# Shaping a minibinder for a DUF3658 protein

The target is a DUF3658 domain-containing protein from Pseudomonadota.

Target sequence: MSSTDALDNFILDAVDSSWQKVAMVVAKAITDQGLEFPKSEDDAEFVASRIRLLVQAGHLEAAGDVSNWRFSEIRRAAISAGAA

Starting binder: SSEEESKKLERFMKLLLGFFIAYKEGGEDREFERRLFKNAKKAYKNLSEEQRKIVAKKLGQKDVYDFEEFLFSFLKKALNQ

Predicted starting complex, target first:
Amino acid sequence: MSSTDALDNFILDAVDSSWQKVAMVVAKAITDQGLEFPKSEDDAEFVASRIRLLVQAGHLEAAGDVSNWRFSEIRRAAISAGAA
Amino acid sequence: SSEEESKKLERFMKLLLGFFIAYKEGGEDREFERRLFKNAKKAYKNLSEEQRKIVAKKLGQKDVYDFEEFLFSFLKKALNQ
Repeated sequence: MSSTDALDNFILDAVDSSWQKVAMVVAKAITDQGLEFPKSEDDAEFVASRIRLLVQAGHLEAAGDVSNWRFSEIRRAAISAGAA
Repeated sequence: SSEEESKKLERFMKLLLGFFIAYKEGGEDREFERRLFKNAKKAYKNLSEEQRKIVAKKLGQKDVYDFEEFLFSFLKKALNQ
């Protein structure tokens, strides 16, 4: 399992059907001892990029401006409920 | 070893960053924030004196002694909001 797969699964497991702040998910991911991050990137921005991709793929819904993750919320989309 | 010491510093810096992100922008998950505070304080105490100086310098502080008290007083006040 790649490090990006592990992070994507972490994000999907942390997010439920209730709206929650992207920043809280980012904080949880970057402090988790079981996840590894690329050395060449800002960890928080890396997590935010994976969240944007999961929204684009239809696994998460977004409210606010996902390009500005500090002012955005996410929740599970109905179609992703069993995928993790 | 120096690899183990570097990991201790990295761990502390990630916990501190995560706490500030959660506190400033993450909304309400007080239990998670309390865990971060507890873990950050433990990780800080696990640093050598030299590493504590590096942390203070990275955060723009001149005096390591006052920095520790300032930081953890600030984090504690954040948890009570």

All structures here are computed, and each verdict on binding is a prediction rather than a measurement.

## Along the first helix

What happens when the binder's Lys14 goes to Ile and Leu17 to Tyr? Predicted binding is weaker. Lys14 gives up its salt bridge with the target's Asp43, and Leu17 its contact with Ile30. The binder docks differently, with both new side chains against the target's Trp69. Losing the charge pair may help unseat it.

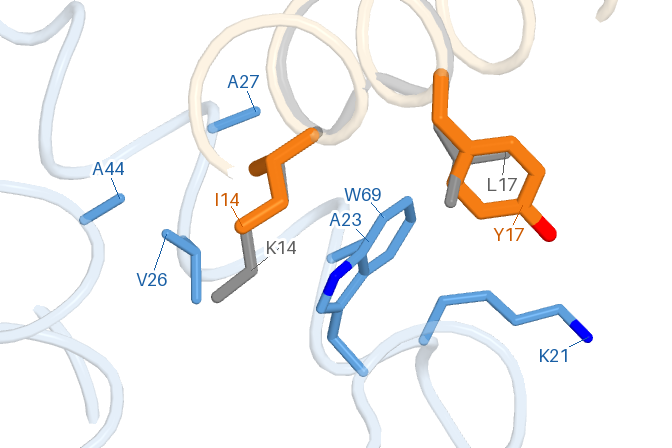
Lys14 to Ile and Leu17 to Tyr near target Ala23, Val26, Ala27 and Trp69, with old side chains gray, new ones orange and target residues blue. Each close-up shows one of several predicted models, with close polar atoms joined by dashes; the text follows the consensus of the predictions, so the two can differ.

How about Ile21 to Phe with Ala22 to Ser? This is a far poorer predicted binder, with no reliable docking position. In the baseline, Ile21 nestles against the target's Ala23, Ala27 and Trp69, and Ala22 against Met24. A larger ring and a polar hydroxyl may suit this greasy surface badly.

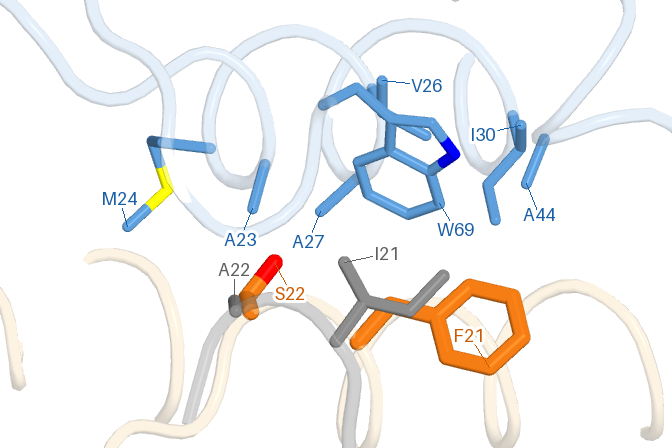
Ile21 to Phe and Ala22 to Ser, overlaid near target Ala23, Met24, Ala27 and Trp69.

Suppose Glu10 goes to Gln and Arg11 to Lys? The pair is predicted to be harmless. Neither residue at position 10 holds a lasting contact. Arg11 hydrogen-bonds to the target's Thr31 backbone and leans on Gln33, whereas Lys only grazes Gln33, so that bond appears dispensable. The baseline stays.

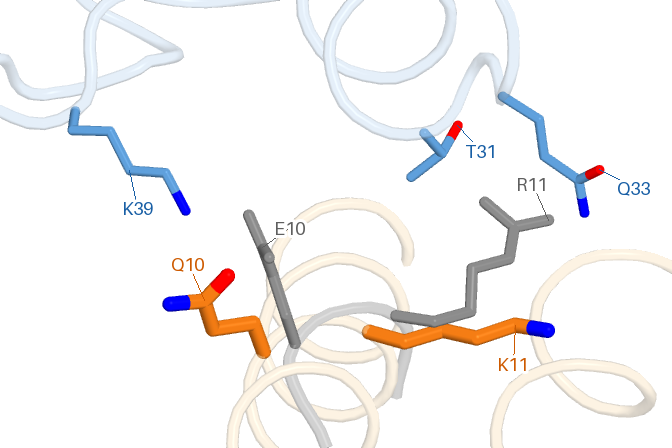
Glu10 to Gln and Arg11 to Lys, with target Thr31, Gln33 and Lys39.

## The loop and its flanking helices

What of Arg11 to Tyr with Gly26 to Ala? The predicted effect is negative. Tyr keeps the contact with the target's Gln33 but not the hydrogen bond. In the loop, Ala26 loses glycine's faint contacts with the target's Lys21, Ala23 and Met24, although binder Glu25 now reaches Ala23. The loop may need glycine's flexibility.

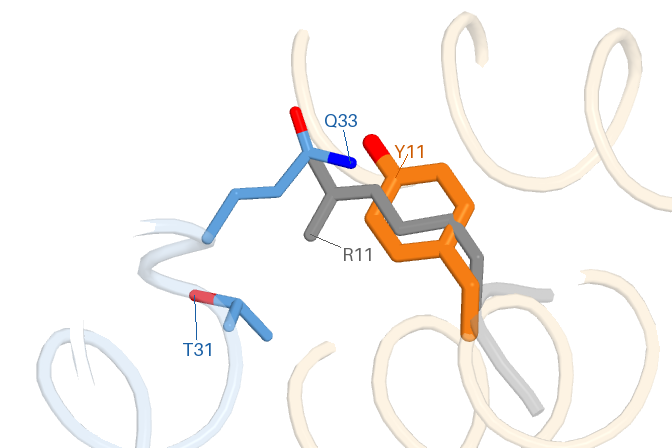
Arg11 to Tyr beside target Thr31 and Gln33.

Where do Lys14 to Met and Gly27 to Val lead? The design is predicted to bind more weakly. The salt bridge to the target's Asp43 disappears, and the binder repositions with Met14 against Ala23, Val26, Trp69 and Arg70. Val27 brushes Met24, while glycine also brushed Lys21. Both hydrophobic replacements at position 14 have thus accompanied a changed docking.

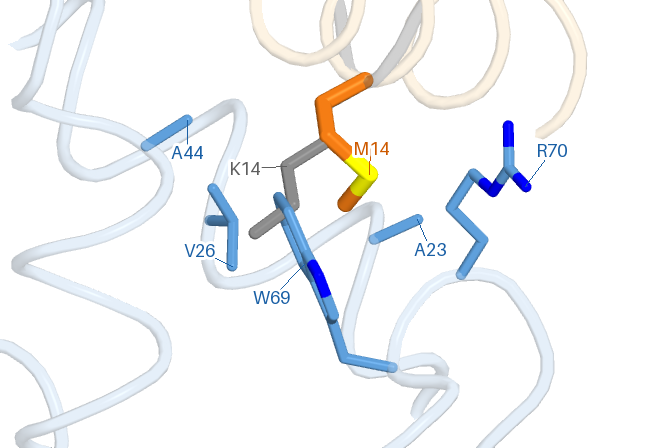
Lys14 to Met in overlaid binders, with target Ala23, Val26, Trp69 and Arg70.

And Arg11 to Lys alongside Glu33 to Asp? This combination is predicted to be harmful. Lys again just skims the target's Gln33. The shorter Asp33 loses a light touch on Met24, and binder Asp29 loses both its Met24 contact and its salt bridge with Lys28. Since Lys11 was tolerated before, Asp33 is the likelier cause.

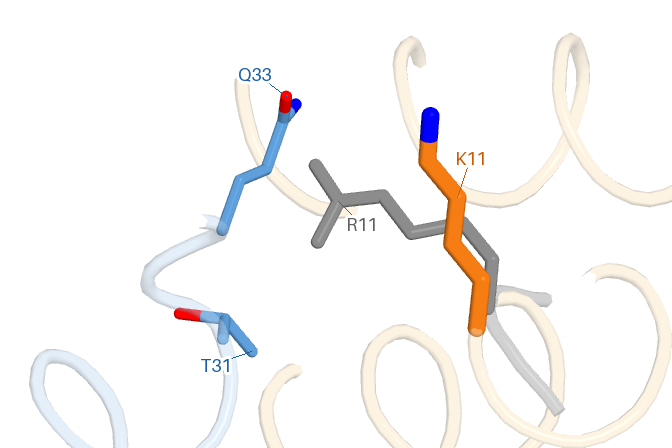
Arg11 to Lys next to target Thr31 and Gln33.

## The second helix and the residues beside it

What follows from Gly27 to Leu and Phe32 to Asp? Predicted binding is far weaker, and no dependable complex emerges. The baseline's Phe32 covers the target's Met24, Ala27 and Lys28. Asp puts a small, charged group on that largely nonpolar patch, while Leu may strain the loop.

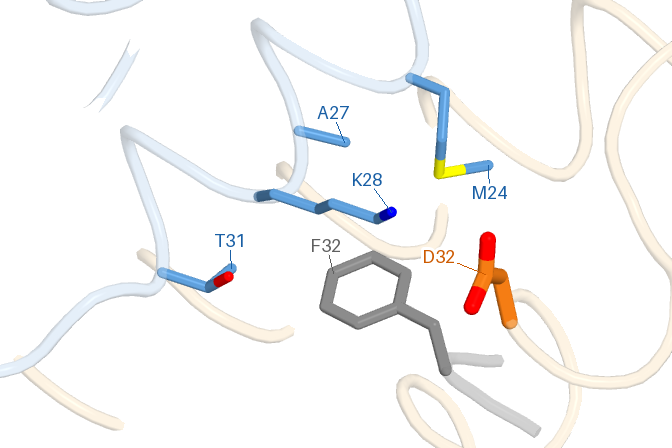
Phe32 to Asp, with target Met24, Ala27, Lys28 and Thr31.

How does Arg11 to Tyr fare with Leu36 to His? The predicted effect is strongly negative, leaving the binder's placement uncertain. In the baseline both positions meet the target's Thr31, Arg11 by a hydrogen bond and Leu36 by nonpolar contact. A polar ring may be a poor stand-in for leucine.

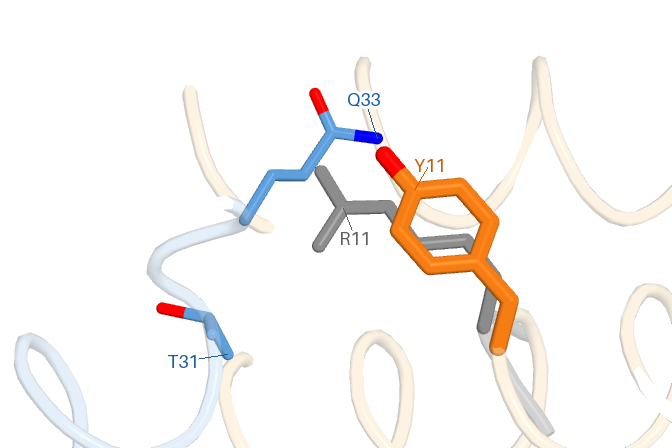
Arg11 to Tyr, overlaid near target Thr31 and Gln33.

What about Glu10 to Asp and Ile21 to Leu? Predicted binding is essentially unchanged, so the baseline stands. Position 10 still has no stable partner. Leu21 loses the target's Ala23 but keeps Ala27 and Trp69, suggesting that an aliphatic side chain of similar size is enough.

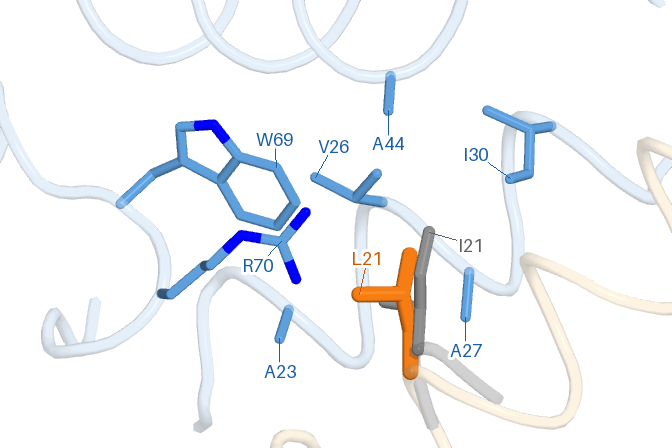
Glu10 to Asp and Ile21 to Leu is shown at position 21, with target Ala23, Ala27 and Trp69.

What comes of Ala22 to Leu plus Leu36 to Gln? The design is a much poorer predicted binder. It docks differently, with position 22 parted from the target's Met24 and position 36 from Thr31. Added bulk at the first site or polarity at the second could be responsible.

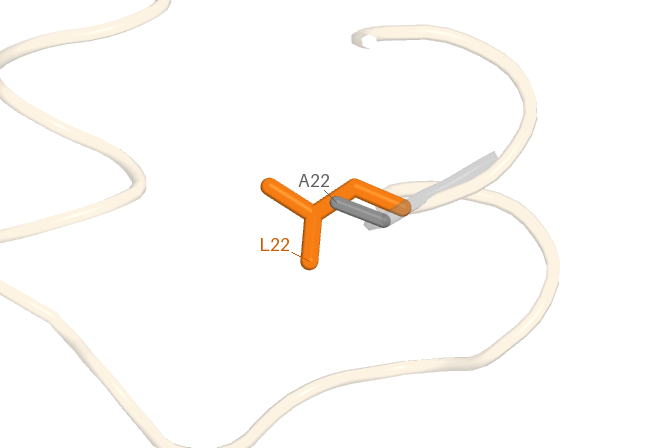
Ala22 to Leu in overlaid binders, with no target residue close enough to draw.

## The first helix from end to end

Now, what do Glu10 to Arg and Glu25 to His do? Predicted binding is stronger, and both mutations enter the baseline. Where Glu10 had no steady partner, Arg forms a salt bridge with the target's Asp43 and hydrogen bonds to the backbone of Pro38 and Ser40. Its length and positive charge plausibly suit this acidic region. His25 trades glutamate's salt bridge with the target's Arg70 for contact with Lys21 and Met24. Either mutation, or both, may supply the gain.

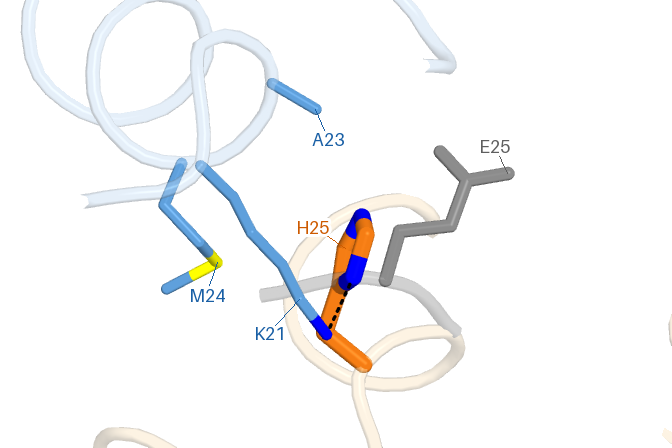
Glu25 to His in overlaid binders, with target Lys21, Ala23 and Met24.

On this baseline, what of Lys14 to Asn and Gly18 to Ala? The design is predicted to bind more tightly, and becomes the baseline. Lys14 lay against the target's Asp43 in a salt bridge; Asn hydrogen-bonds to Asp43 instead, and also touches Ile30 and bonds to its backbone. With Arg10 already pairing with Asp43, position 14 may need only polarity. Gly18 merely grazed the target's Ala27, Ile30 and Thr31, whereas alanine's methyl rests on Ala27 and may also steady the helix.

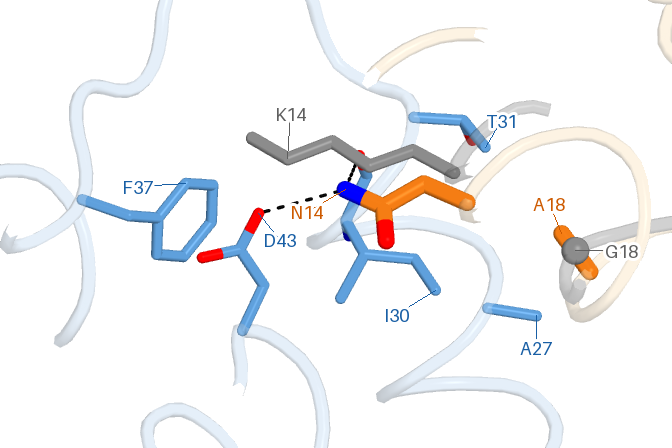
Lys14 to Asn and Gly18 to Ala, with target Ala27, Ile30, Thr31 and Asp43.

And if Arg11 goes to Tyr while Phe20 goes to Tyr? The predicted effect is neutral, and neither is kept. Tyr11 replaces the hydrogen bond to the target's Thr31 with close contact against Thr31 and Gln33. Position 20 stays out of the interface. This casts suspicion on Tyr11's earlier partners, Ala26 and His36, although the baseline has since changed.

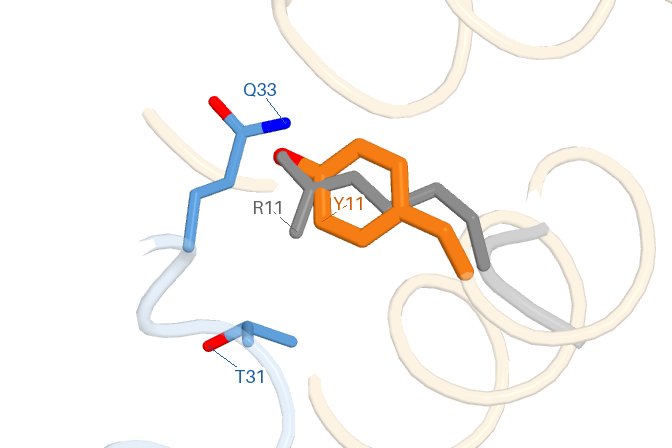
Arg11 to Tyr, drawn with target Thr31 and Gln33.

## Across both helices

What results from Arg10 to Thr with Phe32 to Val? Predicted binding is much weaker. Thr10 only touches the target's Asp42, losing arginine's Asp43 salt bridge and its backbone bonds, which in this baseline reach Pro38, Lys39 and Glu41. Val32 keeps Ala27 but not Met24 or Lys28. The binder shifts: Arg11 leaves Thr31 and Gln33 for Asp43, while Asn14 loses its packing against Ile30 and bonds to Asp42 and Glu45. These new polar links apparently cannot make up for two shortened side chains.

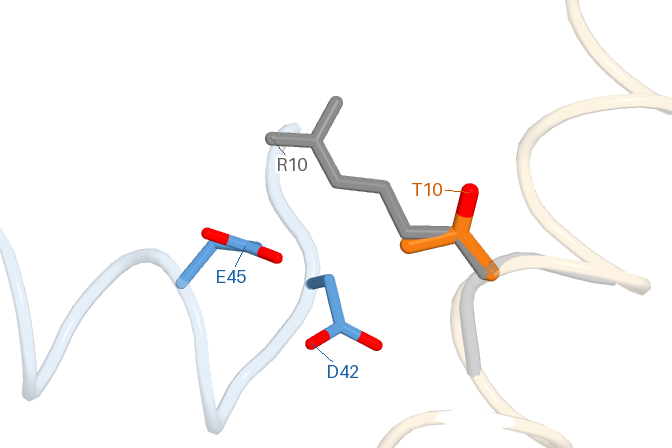
Arg10 to Thr in overlaid binders, with target Asp42 and Glu45.

How do Ala22 to Met and Leu36 to Asp turn out? They are predicted to be very harmful. Met22 spreads over the target's Met24, Ala27 and Lys28, where alanine only brushed Met24, but Asp36 lets go of Thr31. Binder Phe32 also loses Ala27, Asp29 its salt bridge with Lys28, and Glu28 its packing against Lys21. Met22 may be crowding its neighbors, and Asp lacks leucine's nonpolar surface.

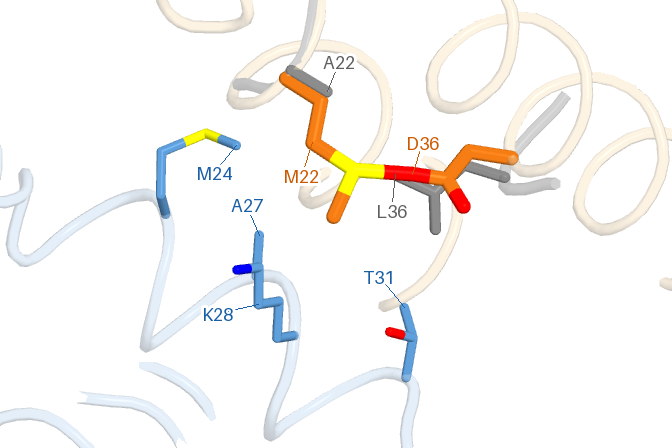
Ala22 to Met and Leu36 to Asp, with target Met24, Ala27, Lys28 and Thr31.

What about Glu28 to Trp with Phe32 to Tyr? The design is predicted to bind far more weakly and finds no convincing placement. Trp cannot reproduce the salt bridge from binder Glu28 to the target's Lys21, and Tyr adds a hydroxyl to the ring that sat on Met24, Ala27 and Lys28. Either could explain the loss.

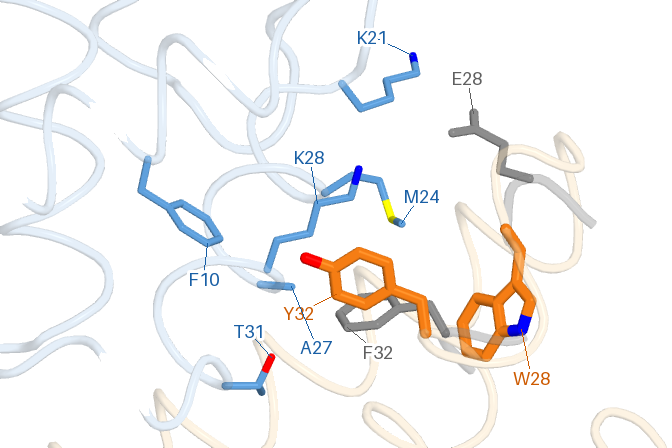
Glu28 to Trp and Phe32 to Tyr, with target Lys21, Met24, Ala27 and Lys28.

## What this target asks of a binder

The best design carries Glu10 to Arg, Lys14 to Asn, Gly18 to Ala and Glu25 to His. It is a better predicted binder than the start, with a confidently modelled interface.

Its sequence: SSEEESKKLRRFMNLLLAFFIAYKHGGEDREFERRLFKNAKKAYKNLSEEQRKIVAKKLGQKDVYDFEEFLFSFLKKALNQ

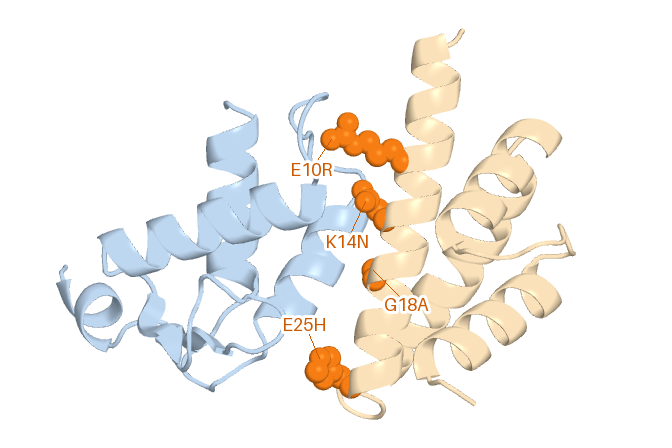
The final complex, with the target pale blue, the binder pale orange and the mutated side chains as orange spheres.

The predictions favor a nonpolar center over the target's helix from Ala23 to Thr31. The binder supplies it with Leu15, Leu17, small Ala18 and Ala22, Ile or Leu at 21, Phe32 and Leu36. Polar contacts flank it. On one side, long, positive Arg10 and hydrogen-bonding Asn14 engage the target's Asp43 and nearby backbone. On the other, His25 lies against the target's Lys21 and Met24, while acidic Glu28 and Asp29 pair with its Lys21 and Lys28. Binder position 11 is more forgiving, accepting Arg, Lys or Tyr.

The predictions disfavor hydrophobic residues at binder position 14, polar ones at 36, an aromatic ring at 21, shortening Glu33, and replacing Ala22, Phe32 or the loop glycines. Every mutation came in a pair, so these single-position preferences remain inferences.